Side-chain recognition between a nanobody and the antitoxin HicB

The surface that the nanobody covered on the Chromatiales antitoxin HicB combined an acidic helix, a short strand bearing a tryptophan, and the neighbouring loops. All complexes described here were computed, and every effect on binding was inferred from them rather than measured.

Target sequence: MNVNCYIYQITWSPEDDAYLGRCVEFPALSWLASTPEEALLGIRQVIADVIADLEINAESIPEPVDKKHYCKAA

Starting nanobody: QVQLVESGGGLVQPGGRLRLSCAASGFTGRILLEQWYRQSPGTERELVAAIFSSTGRTDYGDSVKGRFTISRDNAKTTVYLEMNSLKPEDTATYYCSASDLYDQYWGRGTQVTVSS

Structure prediction before any mutation:
């Protein structure tokens, strides 16, 4: 599964005094970091680990919602 | 009914050690990720540590790397945070969190105070 095809959002969180990384397809998951670059890398890694977990357990993996705009065509 | 209960907080001197526990119950879905956050009065919530259920991979906030360790027991019902070399800056309410694929759940928090 190509995690780069998901929709990531990096925002400043005044409440957390940190950058918040989120993923639209996995709304319960997030990552806080001191820079936007680290927040993106962090949430991307979270999603990769969760996908690996889902695969190990033979569970459905959320599909990317906008492959046209976020995924290179083969 | 989902319930997370933190324990193990208290008053400790600088350089001290504490172990926090987070007991989980009532989950119907499979938990994918467990985390510790902390928040001081009048300040922002900060990620402390995370552990992923199947891979066992861990990650830490920059301010606690090398001093704190997150772990789970073999029964997978309790998550721990081992805190070493505690500093006054570590004073906060510590919250555990657990996420399944759709929802994130929070405990009530346990107070840690590091003071001479």
């Amino acid at each position: 599964m190509n995690v780069n095809c998901y929709i990531y959002q990096i925002t400043w969180s005044p409440e957390d005094d940190a950058y918040l990384g989120r993923c639209v397809e996995f709304p319960a998951l997030s990552w806080l970091a001191s820079t936007p670059e680290e927040a993106l890398l962090g949430i991307r890694q979270v999603i990769a680990d969760v996908i690996a977990d889902l695969e190990i357990n033979a569970e459905s993996i959320p599909e990317p919602v906008d492959k046209k705009h976020y995924c290179k065509a083969a | 009914q989902v319930q997370l209960v933190e324990s193990g907080g208290g008053l400790v001197q600088p350089g001290g050690r504490l172990r926090l526990s987070c007991a989980a119950s009532g989950f119907t879905g499979r938990i994918l990720l467990e985390q510790w956050y902390r928040q001081s009065p009048g300040t922002e919530r900060e990620l402390v540590a995370a552990i992923f259920s199947s891979t066992g991979r861990t990650d830490y906030g920059d301010s606690v790397k090398g001093r704190f360790t997150i772990s789970r027991d073999n029964a997978k019902t309790t998550v721990y945070l081992e805190m070493n070399s505690l500093k006054p800056e570590d004073t906060a309410t510590y919250y555990c969190s657990a996420s399944d694929l759709y929802d994130q759940y929070w405990g009530r928090g346990t107070q840690v105070t590091v003071s001479s």

Residues are numbered sequentially along each chain, not by an antibody scheme. Every change was made in the binder, and each mutant was built on and compared with the baseline, the best design up to that point.

The predicted affinity of D100Y, in CDR3, showed no departure from the baseline. Aspartate and tyrosine alike only grazed the target's A28, and a new contact between binder Y102 and target P27 brought no evident benefit. The change was not kept.

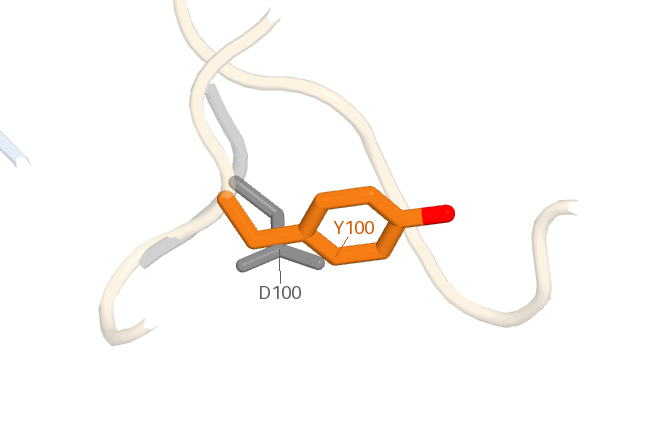
D100Y, with no target residue near enough to draw; close-ups show the old side chain in gray, the new in orange and target residues in blue. Each close-up shows one of several predicted models, with close polar atoms joined by dashes; only those that persist from model to model count as bonds in the text.

The effect of S54G on predicted binding was an improvement, and the mutant became the baseline. This CDR2 serine had hydrogen-bonded to the target's D53 and N57, whereas glycine kept only the backbone bond to D53. Lost contacts cannot explain a gain, but glycine may have let the loop sit more comfortably against the helix.

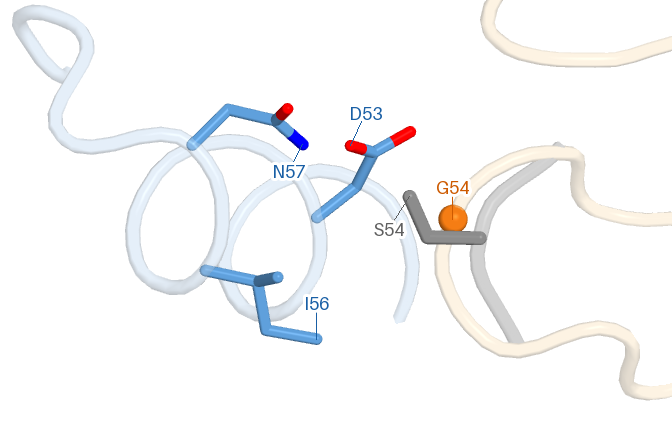
S54G beside target D53, I56 and N57.

R30I left the modelled hold on the target far looser and was discarded. The CDR1 arginine had formed salt bridges with the target's D53 and E59 and rested against N57. With isoleucine, which cannot pair with carboxylates, no reliable binding arrangement emerged.

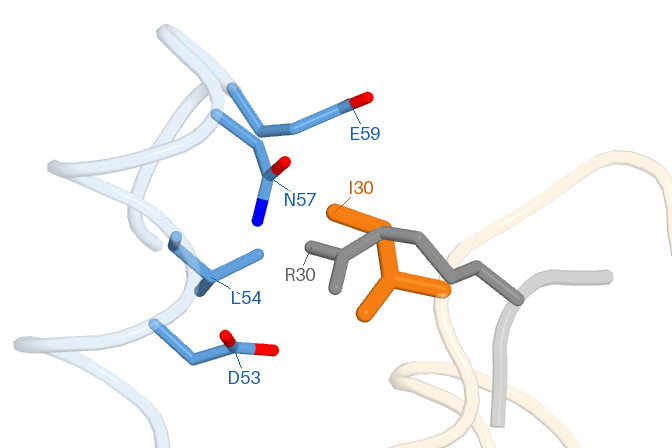
R30I beside target D53, L54, N57 and E59.

For L101F, predicted affinity fell far below the baseline, and the change was dropped. The CDR3 leucine had lain against the target's F26, but the mutant could not be placed with confidence. The rigid ring was perhaps too large for that site.

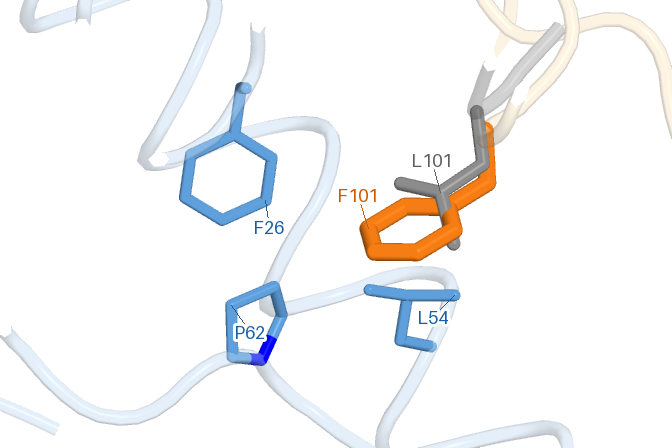
L101F beside target F26, L54 and P62.

The effect of L32M on computed binding was neutral, so leucine stayed. In CDR1, methionine kept leucine's contact with the target's V50 and reached D53 and L54 too. Contacts elsewhere came and went, with binder Q104 losing its hydrogen bond to target S30, and the exchanges apparently cancelled.

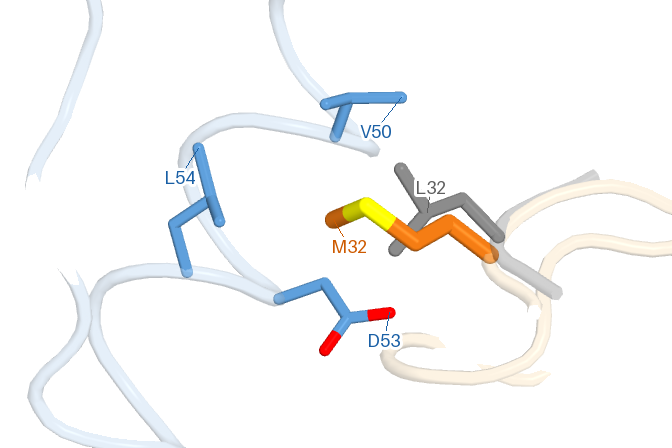
L32M beside target V50, D53 and L54.

F52M made the predicted hold far tighter and was carried forward. Like phenylalanine, methionine in this CDR2 position lay against the target's V46 and D49. The gains came nearby: binder Q35 hydrogen-bonded to the backbone of target S30, while binder L33 and D59 met target L29 and W31, respectively. A flexible, slimmer side chain probably let the surfaces settle together.

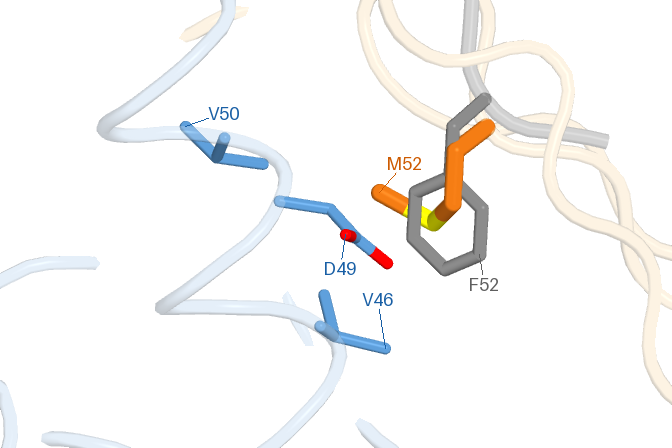
F52M beside target V46, D49 and V50.

With A50F, predicted affinity declined steeply, and the baseline stood. The CDR2 alanine had touched the target's W31. Phenylalanine reached V46 as well, but the binder shifted, losing the Q35 hydrogen bond and the packing of its L33 and Y37. The ring seems to have acted as a wedge.

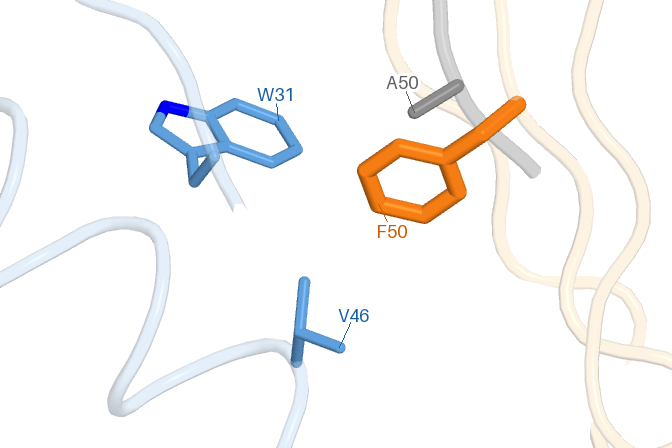
A50F beside target W31 and V46.

The effect of A50I+T55L on modelled binding was a large reduction, and neither change was kept. Isoleucine still touched the target's W31, and leucine packed against D49, which threonine had only brushed. However, binder Q35 and R45 lost hydrogen bonds to the target backbone. Crowding at position 50 was a plausible cause, though the pairing left the blame uncertain.

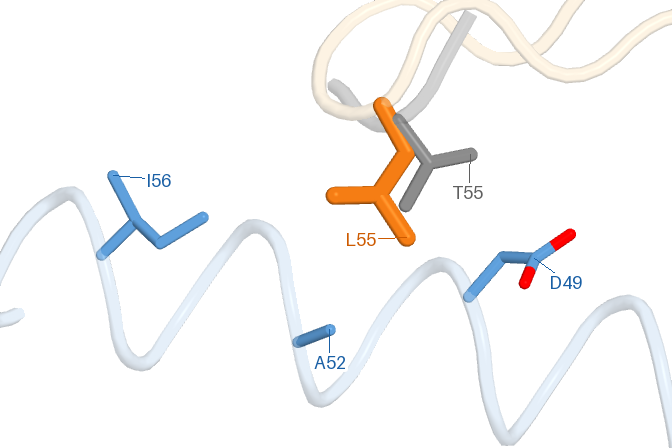
T55L, from A50I+T55L, beside target D49, A52 and I56.

E34T+T55I tightened the predicted hold, and both changes entered the baseline. Position 34 in CDR1 had no stable target contact before or after, while isoleucine in CDR2 now leaned on the target's D49 and D53. Better packing on the helix or less negative charge near an acidic target could have helped, but the contributions were not separable.

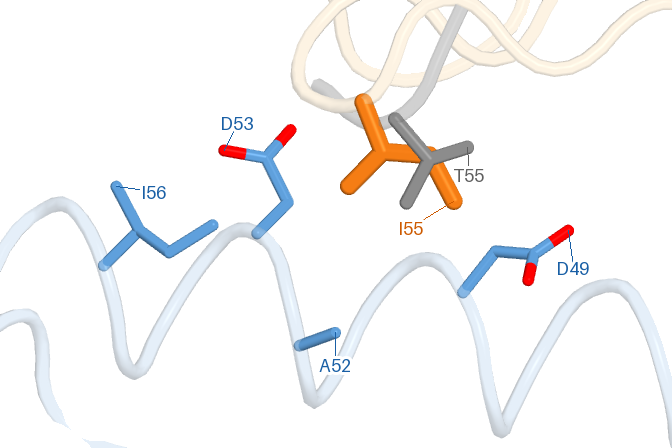
T55I, from E34T+T55I, beside target D49, A52, D53 and I56.

The predicted affinity of R30F lay far below the baseline, so arginine remained. Phenylalanine preserved the contact with the target's N57 but gave up the salt bridges to D53 and E59. Together with the isoleucine mutant, this suggested that bulk could not replace positive charge here.

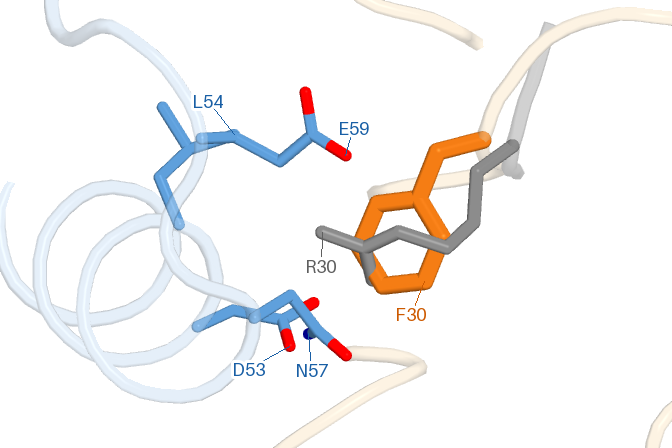
R30F beside target D53, L54, N57 and E59.

The effect of S99K on computed binding was a reduction, and it was set aside. The CDR3 serine had hydrogen-bonded to the backbone of the target's A28. Lysine lost that bond, although it touched A28 and L29 and bonded to S30. A short hydroxyl group apparently suited this loop better than a long chain with an unpaired charge.

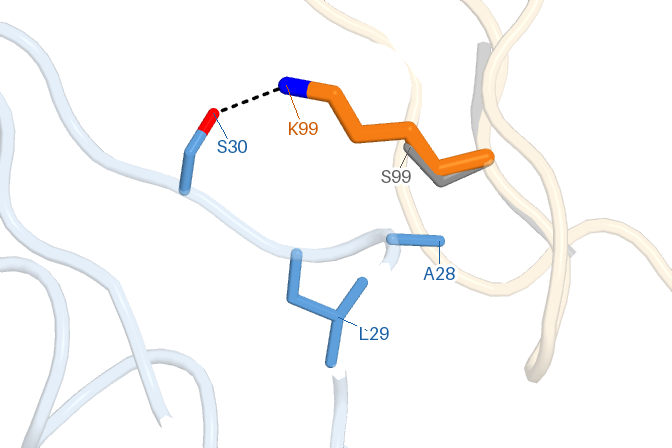
S99K beside target A28, L29 and S30.

G54R left the predicted hold far looser and was not retained. Arginine lay against the target's D53 and I56 without forming a salt bridge, and the backbone hydrogen bond to D53 disappeared. Since glycine had also outperformed serine, close approach of the main chain probably mattered most.

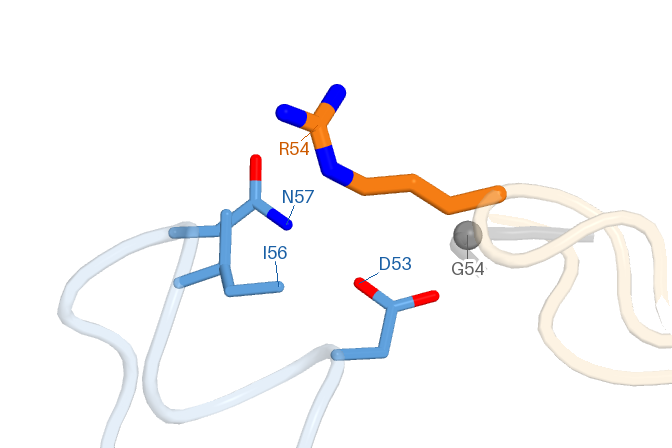
G54R beside target D53, I56 and N57.

For A50L, predicted affinity dropped far below the baseline, and alanine was kept. Leucine still touched the target's W31, but binder Q35 lost its bond to target S30, and binder S99 its packing on target A28. Every larger residue tried at position 50 had cost the Q35 bond, which implied little spare room.

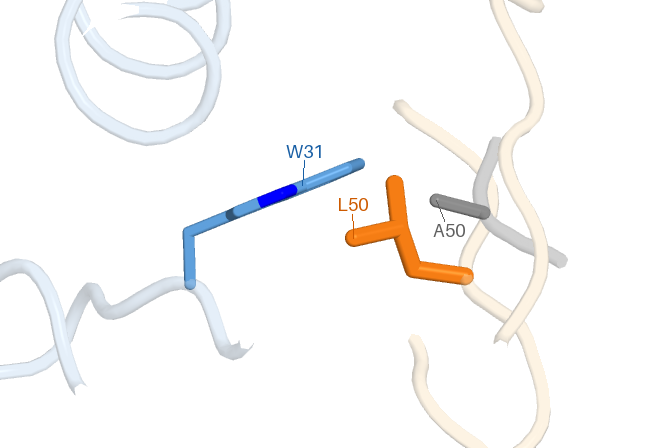
A50L beside target W31.

The effect of Q104L on modelled binding was neutral, leaving the baseline unchanged. Glutamine and leucine both rested on the target's A28, so this CDR3 contact seemed indifferent to polarity.

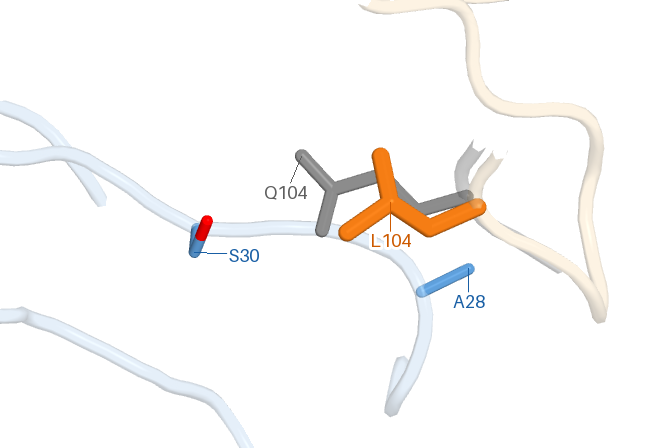
Q104L beside target A28 and S30.

D103G tightened the predicted hold and was adopted. Neither residue at this CDR3 position more than skimmed the target's A28. Elsewhere, binder Y37 gained a hydrogen bond to the backbone of target L32, and binder L33 and I55 met target V46 and A52, respectively, although some CDR3 packing was lost. The benefit was presumably indirect, through a freer loop or less negative charge.

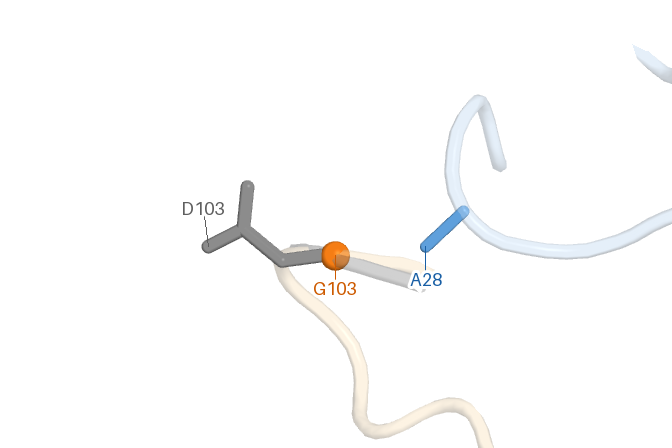
D103G beside target A28.

With L33Y, predicted affinity declined sharply, and the change was rejected. Tyrosine kept this CDR1 leucine's contacts with the target's L29 and V46 and added a hydrogen bond to the S30 backbone. Yet binder Q35 and Y37 lost their bonds to the target backbone, suggesting that the ring pushed the surfaces apart.

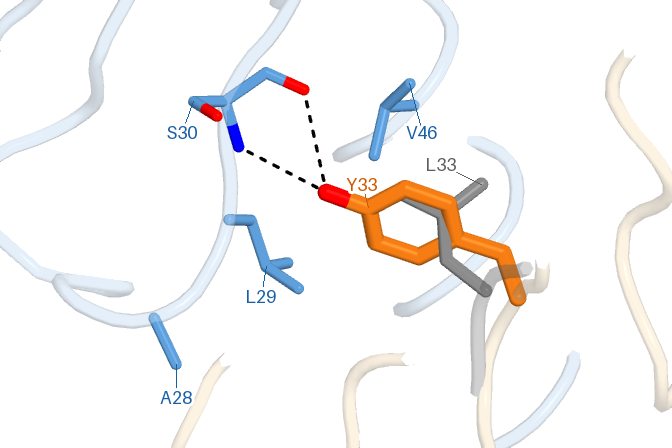
L33Y beside target A28, L29, S30 and V46.

The effect of I55V on computed binding was neutral, and isoleucine stayed. Valine still packed on the target's D49 but no longer reached A52 or D53, so those contacts evidently added little.

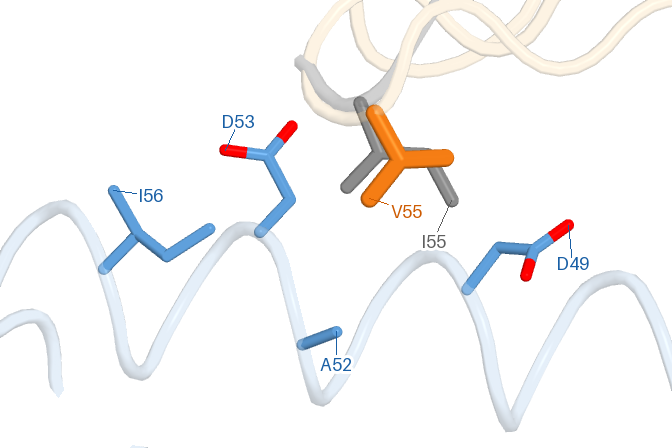
I55V beside target D49, A52, D53 and I56.

L33F made the predicted hold far looser and was not kept. Phenylalanine touched the target's L29 and V46, as leucine had, but binder Q35 and Y37 again lost their hydrogen bonds. This pointed to the aromatic ring, rather than tyrosine's hydroxyl, as the shared problem.

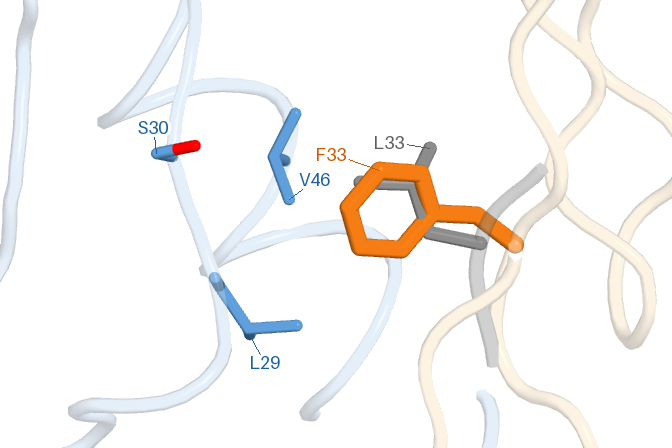
L33F beside target L29, S30 and V46.

The best design overall carried E34T+F52M+S54G+T55I+D103G. Its interface was modelled with confidence, and it was predicted to bind far better than the starting nanobody.

Final nanobody: QVQLVESGGGLVQPGGRLRLSCAASGFTGRILLTQWYRQSPGTERELVAAIMSGIGRTDYGDSVKGRFTISRDNAKTTVYLEMNSLKPEDTATYYCSASDLYGQYWGRGTQVTVSS

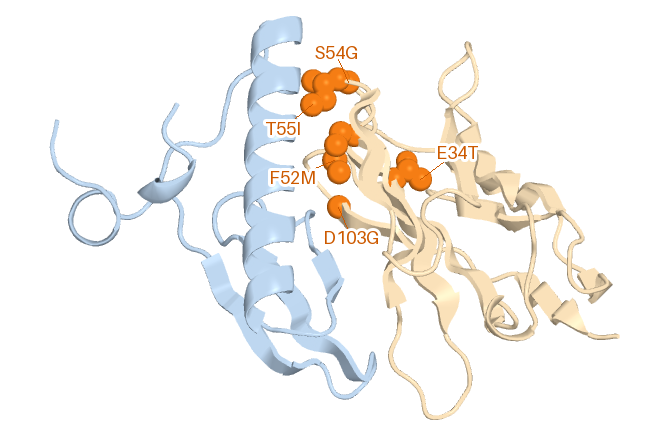
The final complex, with the target in pale blue, the binder in pale orange and the side chains that differ from the start as orange spheres.

Along the target's helix, the predictions favored binder R30 paired with target D53 and E59, glycine at binder position 54 for backbone contact with target D53, and isoleucine or valine at binder position 55 against target D49. On the nonpolar patch, they favored modest side chains: binder A50 and M52 against target W31, binder L33 against target L29 and V46, and binder L101 against target F26. Binder Q35, Y37 and S99 supplied hydrogen bonds to the target backbone, and glycine was preferred to aspartate at binder position 103. The salt bridges of binder R45 and R57 with target D16 and D49, respectively, were present but untested.

The predictions disfavored removing the binder's charge at position 30, enlarging its residues at 50, 54 or 99, and placing aromatic rings at 33, 52 or 101. On this surface, a close fit that preserved backbone hydrogen bonds was expected to count for more than added bulk.